# A helical minibinder against an SMI1/KNR4 family protein

The surface this binder covers, on an SMI1/KNR4 family protein from Hyphomicrobiales, includes a glycine-rich loop and a neighboring hydrophobic loop. Around them lie strands bearing aromatic side chains and a helical stretch rich in glutamate. The binder, 67 residues long, lays two helices across this surface. Every structure and outcome here is computed, and none comes from a measurement.

Target sequence: MDMVDLSQWFRNWHGNPGATSDVVEIEQSRLGIALPGEYLDFVRQSNGGMGFVGDAYVDFWRIDELRQFNSECESHIYAPGILLFGTNGGNDGYGFDFREPVVRFVRIPLIGMALDMIEHLGDTFGAFLSNISSDQ

Starting binder: MTEEERREINRKMHMLELVELNKFTQEVKEALESSDNSEDLRDALFEVEIAAQEYMEEREEFLKELR

Modelled complex:
């Protein structure tokens, strides 16, 4: 997977400036988990943002927003083991599933958030983007 | 107001509505599970959750006009 060229994945992209290595290290330390490498490559180029992956609208949060938004959503209560990192601008949340040794990318409803509603979207950020880009 | 500031306000409003709607529906569901109440009441509140989800999904459909 090659995350170097954002225009390969994104259309009408309103991205934030890339996060520094210090910010990435600090936020992973505060989260207490290691985030997938391709996702961190993306964050270093564009620290989240809003736009389109294929026909899908996405709102990927800044890495320094993950702790706050997940606390506000109470994901630790409604979907323990899931860390949200963005939305489709509607009711789909996008998250990391760290209940197993290999971190997976998942979709979960934001209203009605529950582990039994999880849909697996891939084992890498690139696979995740490919899967949501083919959504209708 | 710049376009960037407008986008940031819109995403924050989305999160505020989402958090309040999810919390409301989850707390009601938990209260119903801990009480002896009618099936009709539980069905009605499940329909409220569905309506809240559909309300939020309409935001996504509107945003697709921007692609």
């Amino acid at each position: 997977m090659d995350m170097v060229d954002l225009s390969q994945w994104f259309r009408n992209w309103h991205g934030n400036p890339g996060a520094t290595s210090d910010v990435v290290e600090i936020e992973q330390s505060r989260l207490g988990i290691a985030l997938p490498g391709e996702y961190l490559d993306f964050v270093r180029q564009s620290n989240g943002g809003m736009g389109f992956v294929g026909d899908a609208y996405v709102d990927f949060w800044r890495i320094d927003e993950l702790r706050q938004f997940n606390s506000e959503c109470e994901s630790h209560i409604y979907a323990p083991g899931i860390l949200l990192f963005g939305t489709n601008g509607g009711n789909d949340g996008y998250g990391f599933d760290f209940r197993e040794p290999v971190v997976r990318f998942v979709r979960i409803p934001l209203i009605g958030m529950a582990l039994d509603m999880i849909e697996h979207l891939g084992d890498t950020f690139g696979a995740f983007l490919s899967n949501i880009s083919s959504d209708q | 107001m710049t376009e960037e500031e407008r986008r940031e306000i819109n995403r924050k409003m989305h999160m505020l509505e989402l958090v309040e709607l999810n919390k409301f529906t989850q707390e009601v569901k938990e209260a119903l599970e801990s009480s002896d109440n009618s099936e009709d009441l539980r069905d009605a509140l499940f329909e409220v959750e569905i309506a809240a989800q559909e309300y939020m999904e309409e935001r996504e459909e509107f945003l697709k006009e921007l692609r």

Each variant makes one swap in the baseline, meaning the best design so far, and is compared with it. Swaps always refer to binder residues.

## The glycine-rich loop and its edge

Assuming the binder acquires Arg59Ser, the complex is predicted to be less stable. From the second helix, arginine lies against target Gly89 and hydrogen-bonds to its backbone, whereas serine only grazes it. Binder Arg11 also loses its salt bridge to target Asp59, and binder His14 its bond to target Gly90. Serine is probably too short to reach the loop backbone.

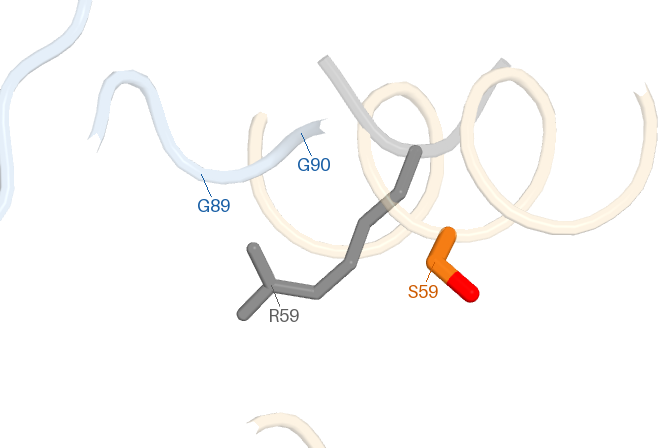
Arg59Ser beside target Gly89 and Gly90, with the old side chain in gray, the new one in orange and target residues in blue. Here and below, any dashes link polar atoms that lie close in one sampled model; the discussion ignores those that don't recur across predictions.

Per the model, Ala52Phe probably does not alter affinity. Alanine, on the second helix, touches target Ile111, and the ring keeps that contact while reaching target Asn91. There seems to be room for bulk here, but no reward for it. The baseline keeps alanine.

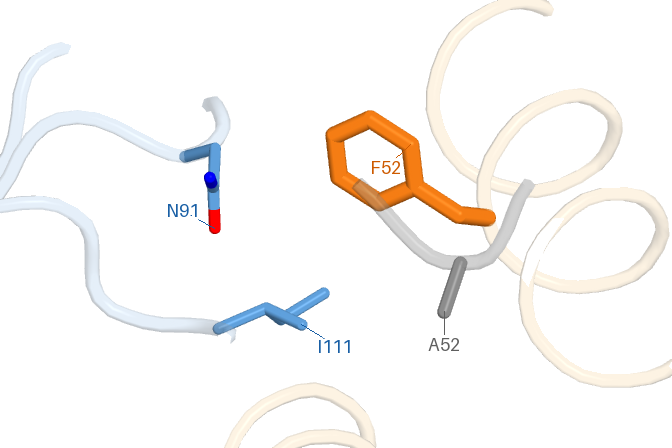
Ala52Phe with target Asn91 and Ile111.

Introduced into the binder, Arg59Gln compromises the computed affinity. Glutamine is longer than serine and can donate hydrogen bonds, yet it too gives up the bond to target Gly89, and the bridge from binder Arg11 to target Asp59 again disappears. The site appears to need arginine's reach or its guanidinium group, so arginine stays.

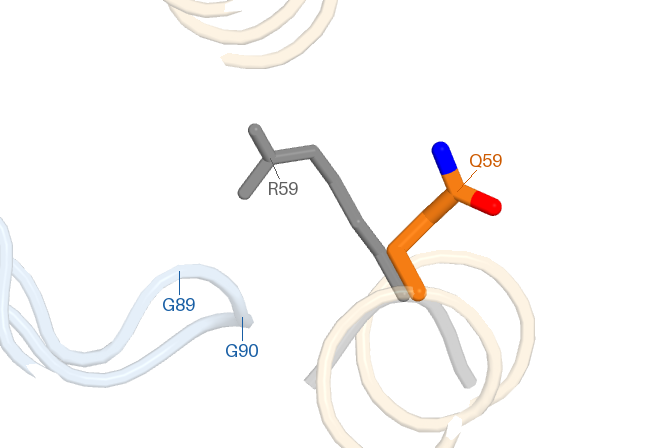
Arg59Gln near target Gly89 and Gly90.

## The hydrophobic loop and target Tyr78

Grafting Thr25Tyr onto the baseline improves its predicted grip. Threonine, on the first helix, hardly reaches target Ile111, while tyrosine rests against both Ile111 and Gly112. The gain comes despite a lost salt bridge between binder Arg67 and target Asp55. A longer side chain may suit this spot, and removing threonine, a poor helix former, may also help. Tyr25 joins the baseline.

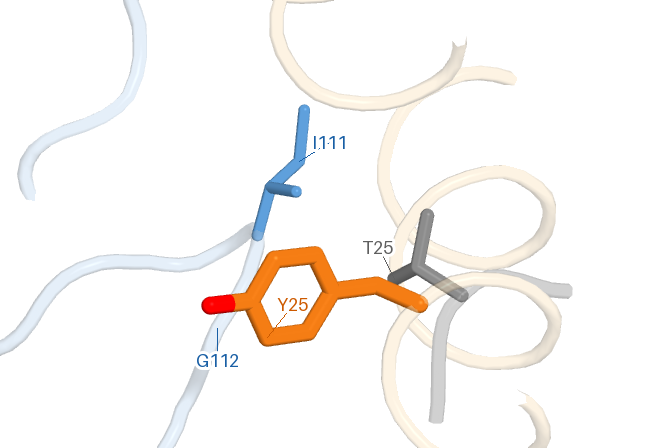
Thr25Tyr with target Ile111 and Gly112.

For the binder carrying Gln26Phe, the modelled association is disfavored relative to the baseline. Glutamine, one residue further along, leans on target Tyr78 and hydrogen-bonds to the backbone of target Met113. Phenylalanine touches both, plus target Gly112, but cannot make that bond. Wider nonpolar contact evidently fails to repay the loss, and glutamine stays.

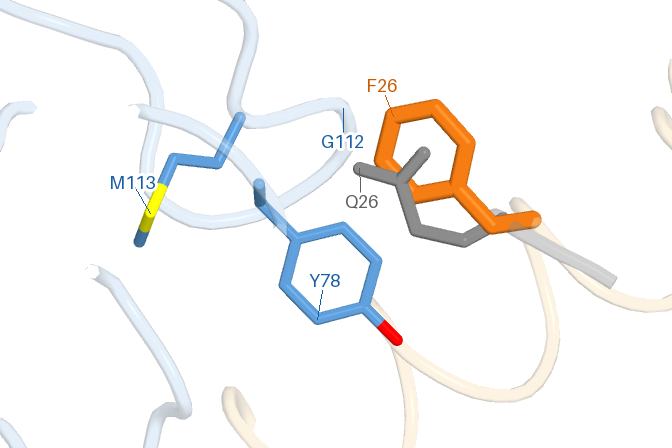
Gln26Phe among target Tyr78, Gly112 and Met113.

With Lys23Arg, the complex is expected to be as stable as before. This first-helix lysine only brushes target Glu74 and Tyr78, while arginine forms a salt bridge with Glu74. Water may compete with such a peripheral ion pair, and binder Ala52 meanwhile loses contact with target Ile111. The swap is not kept.

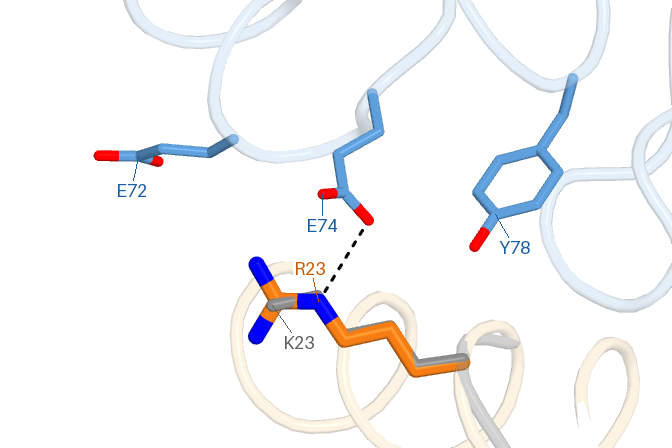
Lys23Arg near target Glu72, Glu74 and Tyr78.

## The loops and their flanking strands and helix

Per the model, Met56Leu probably boosts affinity by a large margin. Both side chains extend from the second helix to target Gly90 and Asn91, and binder Tyr25 actually loses its contact with target Ile111, so the contacts do not explain the gain. Leucine is less flexible than methionine and may fit the loop at a lower entropic cost. Leu56 is carried forward.

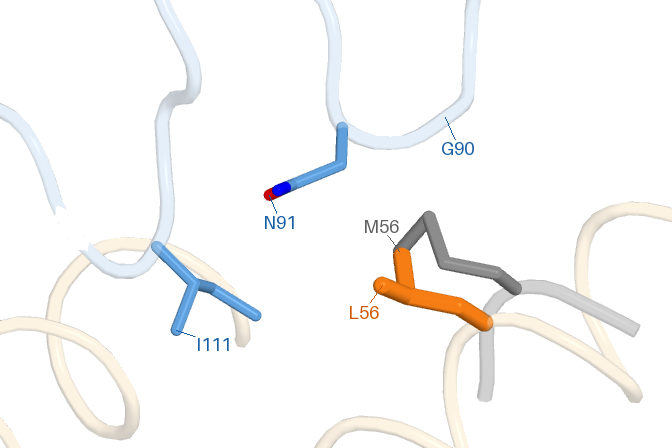
Met56Leu with target Gly90, Asn91 and Ile111.

Introducing Arg7Ser weakens the predicted affinity. Near the start of the first helix, arginine lies across target His14 and Met50, both on strands. Serine keeps only a faint contact with Met50, which suggests that this patch needs a larger side chain to cover it. The baseline is unchanged.

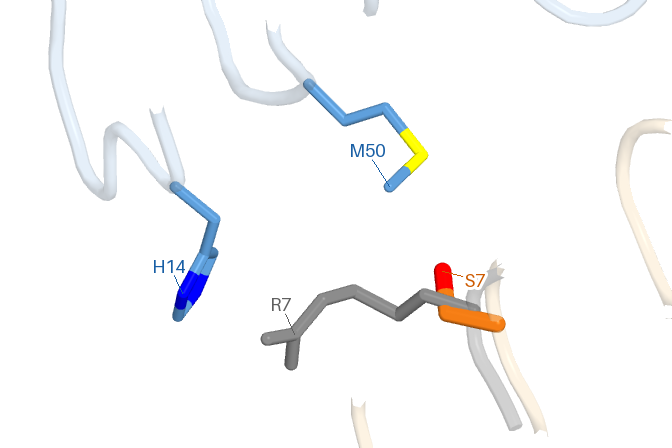
Arg7Ser beside target His14 and Met50.

Grafting Asn22Tyr onto the baseline greatly loosens its computed grip. From the first helix, asparagine nestles against target Leu110 and Ile111 and hydrogen-bonds to the backbone of Gly112 and Met113. With tyrosine, the binder cannot be placed reliably, so its new contacts are unknown. A bulky ring plausibly cannot fit where the small amide meets the loop. Asparagine stays.

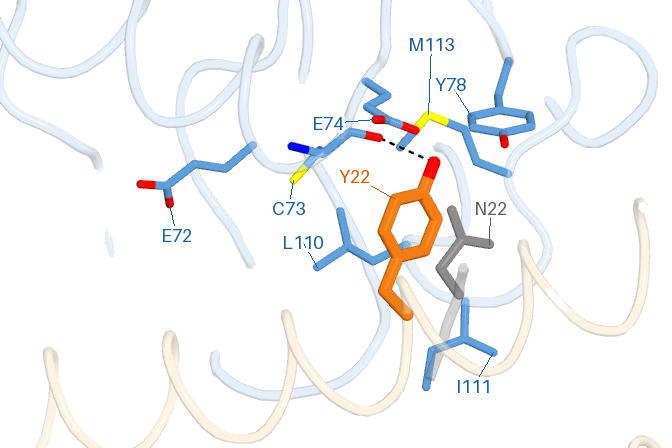
Asn22Tyr and its surroundings, including target Tyr78, Leu110, Ile111 and Met113.

For the binder carrying Val19Arg, association is predicted to be less favorable. Valine, on the first helix, sits against Glu72 and Cys73 of a target helix. Arginine loses Cys73 and touches Glu72 without forming a salt bridge. Despite the nearby acid, this spot seems to prefer compact nonpolar contact, and valine remains.

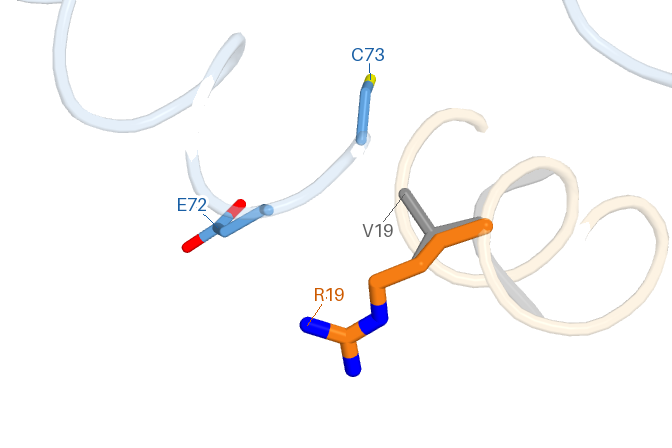
Val19Arg with target Glu72 and Cys73.

Should the binder acquire Leu63Ile, the modelled complex is about as stable as before. Late in the second helix, leucine contacts target Tyr57 and Gly89. Isoleucine keeps these and adds target Phe52. Either aliphatic shape seems adequate against this aromatic patch, and leucine is retained.

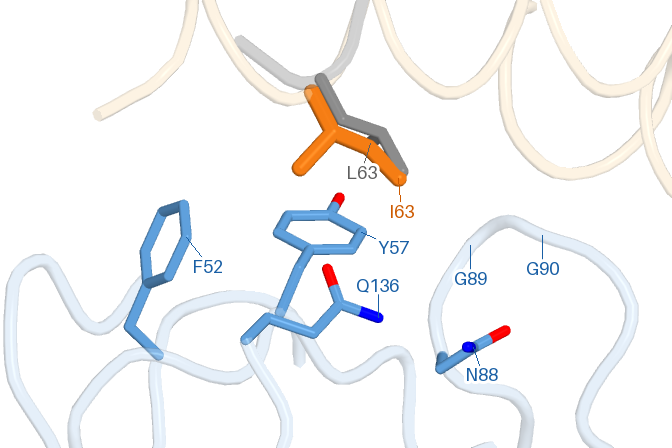
Leu63Ile near target Phe52, Tyr57 and Gly89.

According to the model, Arg7Leu probably leaves affinity unchanged. Leucine covers target His14 and Met50 as arginine does, although binder Glu8 loses a salt bridge to target Arg62. Taken with the serine variant, this implies that position 7 supplies nonpolar surface more than charge. The baseline keeps arginine.

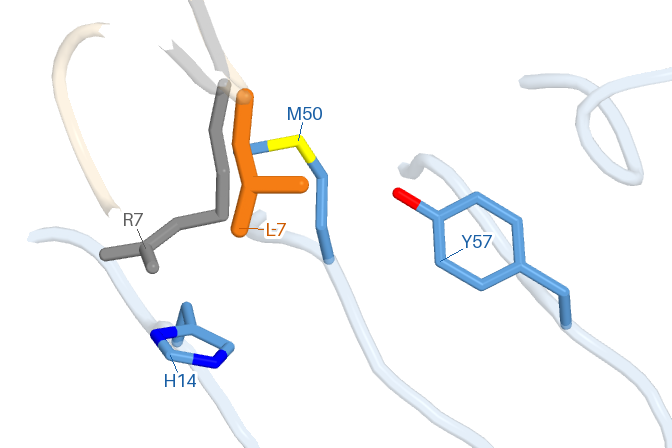
Arg7Leu with target His14, Met50 and Tyr57.

## Where the two loops meet

Introduced into the binder, Leu18Ile improves the predicted affinity. Leucine, on the first helix, contacts target Leu110 and Ile111, and isoleucine adds target Asn91. Its earlier branch point may fill the junction between the loops more closely. The gain comes even though binder Asn22 loses its bond to target Met113 and binder Glu8 its bridge to target Arg62. Ile18 enters the baseline.

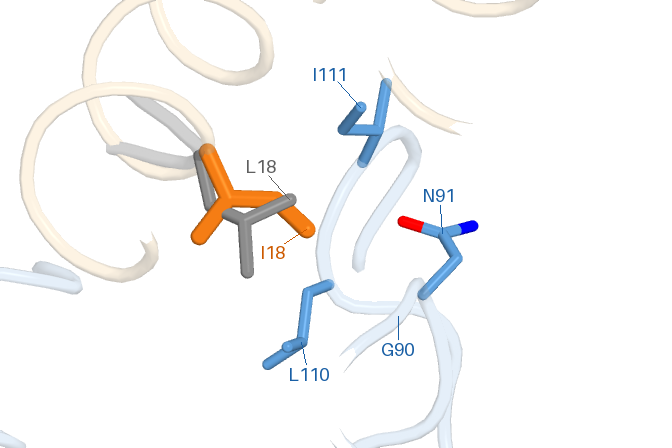
Leu18Ile among target Gly90, Asn91, Leu110 and Ile111.

Grafting on Tyr25Gln leaves the modelled grip about the same. Glutamine only skims target Ile111 and Gly112, where tyrosine rests against them, but binder Leu56 gains contact with target Ile111 and binder His14 with target Thr87. These shifts may compensate, or the earlier gain may owe more to removing threonine than to adding a ring. Tyrosine stays.

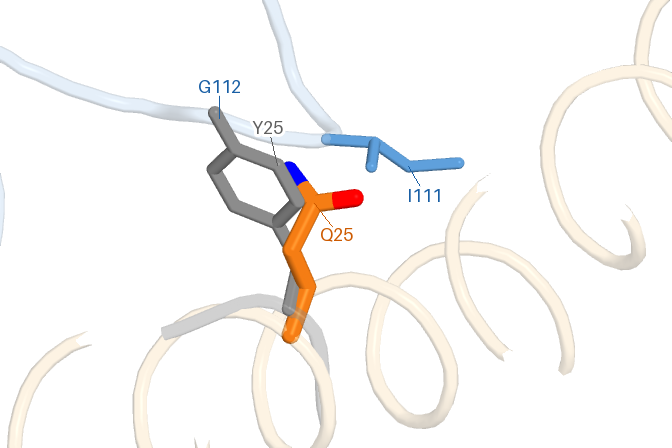
Tyr25Gln beside target Ile111 and Gly112.

For the binder carrying Leu56Lys, the computed association is strongly disfavored. Leucine's contacts with target Gly90 and Asn91 vanish, and lysine finds no lasting partner. New contacts from binder His14 to target Thr87 and binder Arg59 to target Gly90 do not make up for it. A charged tip is probably costly to bury here, and leucine remains.

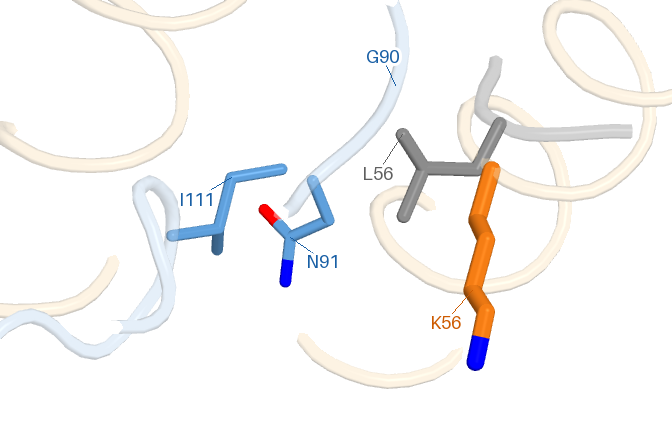
Leu56Lys near target Gly90, Asn91 and Ile111.

## Along the first helix

Assuming the baseline, now with Ile18, acquires Arg7Leu, predicted stability again holds level. Leucine takes over arginine's contacts with target His14 and Met50, and binder His14 picks up target Thr87. The repeat supports the view that charge is dispensable here, though the swap is not adopted.

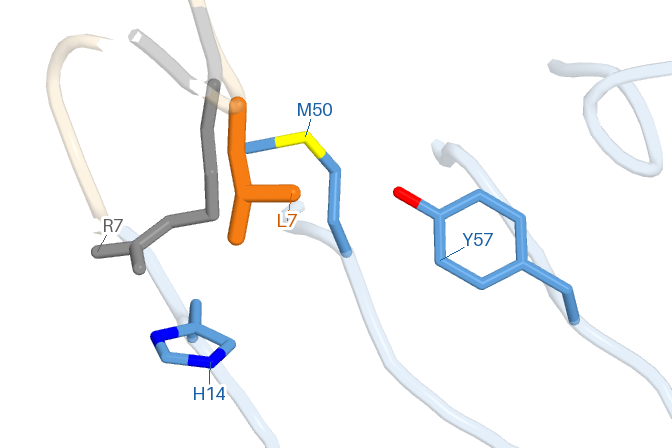
Arg7Leu beside target His14, Met50 and Tyr57.

Per the model, Val19Ile probably makes no difference to affinity. Isoleucine meets target Glu72 and Cys73 just as valine does. Unlike arginine, it preserves the branched nonpolar shape, but its extra carbon finds no new partner. Valine is kept.

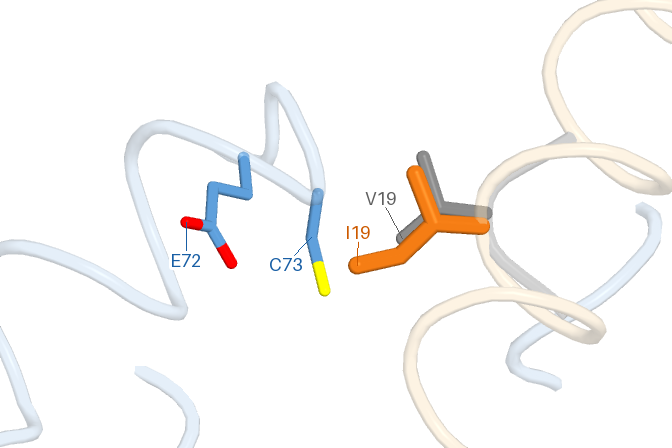
Val19Ile with target Glu72 and Cys73.

Introducing Ser34Ala conserves the expected affinity. Neither side chain, at the far end of the first helix, makes sustained contact with the target, so a neutral result is unsurprising. Serine stays.

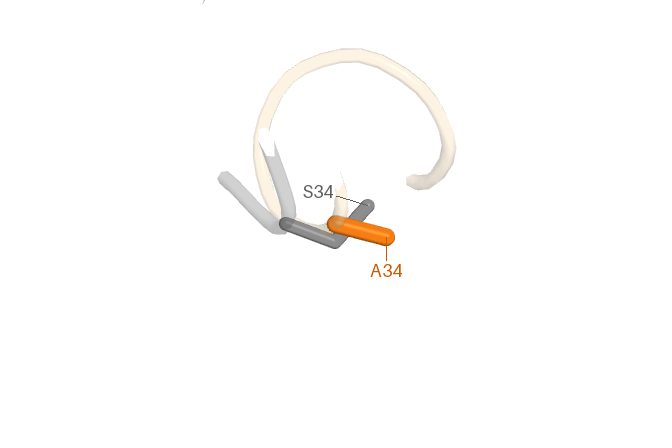
Ser34Ala, with no target residue close enough to be drawn.

## What this surface asks of a binder

The best design carries Leu18Ile + Thr25Tyr + Met56Leu. It is predicted to bind far better than the starting binder, and its interface is modelled with confidence.

Final binder: MTEEERREINRKMHMLEIVELNKFYQEVKEALESSDNSEDLRDALFEVEIAAQEYLEEREEFLKELR

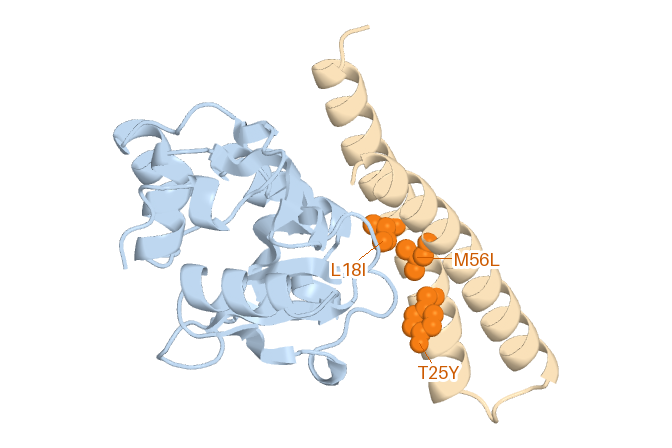
The whole final complex, with the target in pale blue, the binder in pale orange and side chains that differ from the start as orange spheres.

The predictions favor branched nonpolar side chains at the two loops: leucine at binder position 56, against target Gly90 and Asn91, and isoleucine at 18, reaching target Asn91, Leu110 and Ile111. They also favor hydrogen bonds to the loop backbones, from binder Arg59 to target Gly89, Asn22 to target Gly112, and Gln26 to target Met113. Binder His14 bonds to the glycine-rich loop too, and binder Arg11 pairs with target Asp59 and Glu65, but neither position is tested.

Other binder positions allow a choice: arginine or leucine at 7, valine or isoleucine at 19, tyrosine or glutamine at 25, and leucine or isoleucine at 63. Extra contacts from binder positions 23 and 52 bring no predicted benefit.

The predictions argue most strongly against tyrosine at 22 and lysine at 56. They also disfavor shortening Arg59, trimming position 7 to serine, putting arginine at 19, and trading the hydrogen bond of Gln26 for an aromatic ring.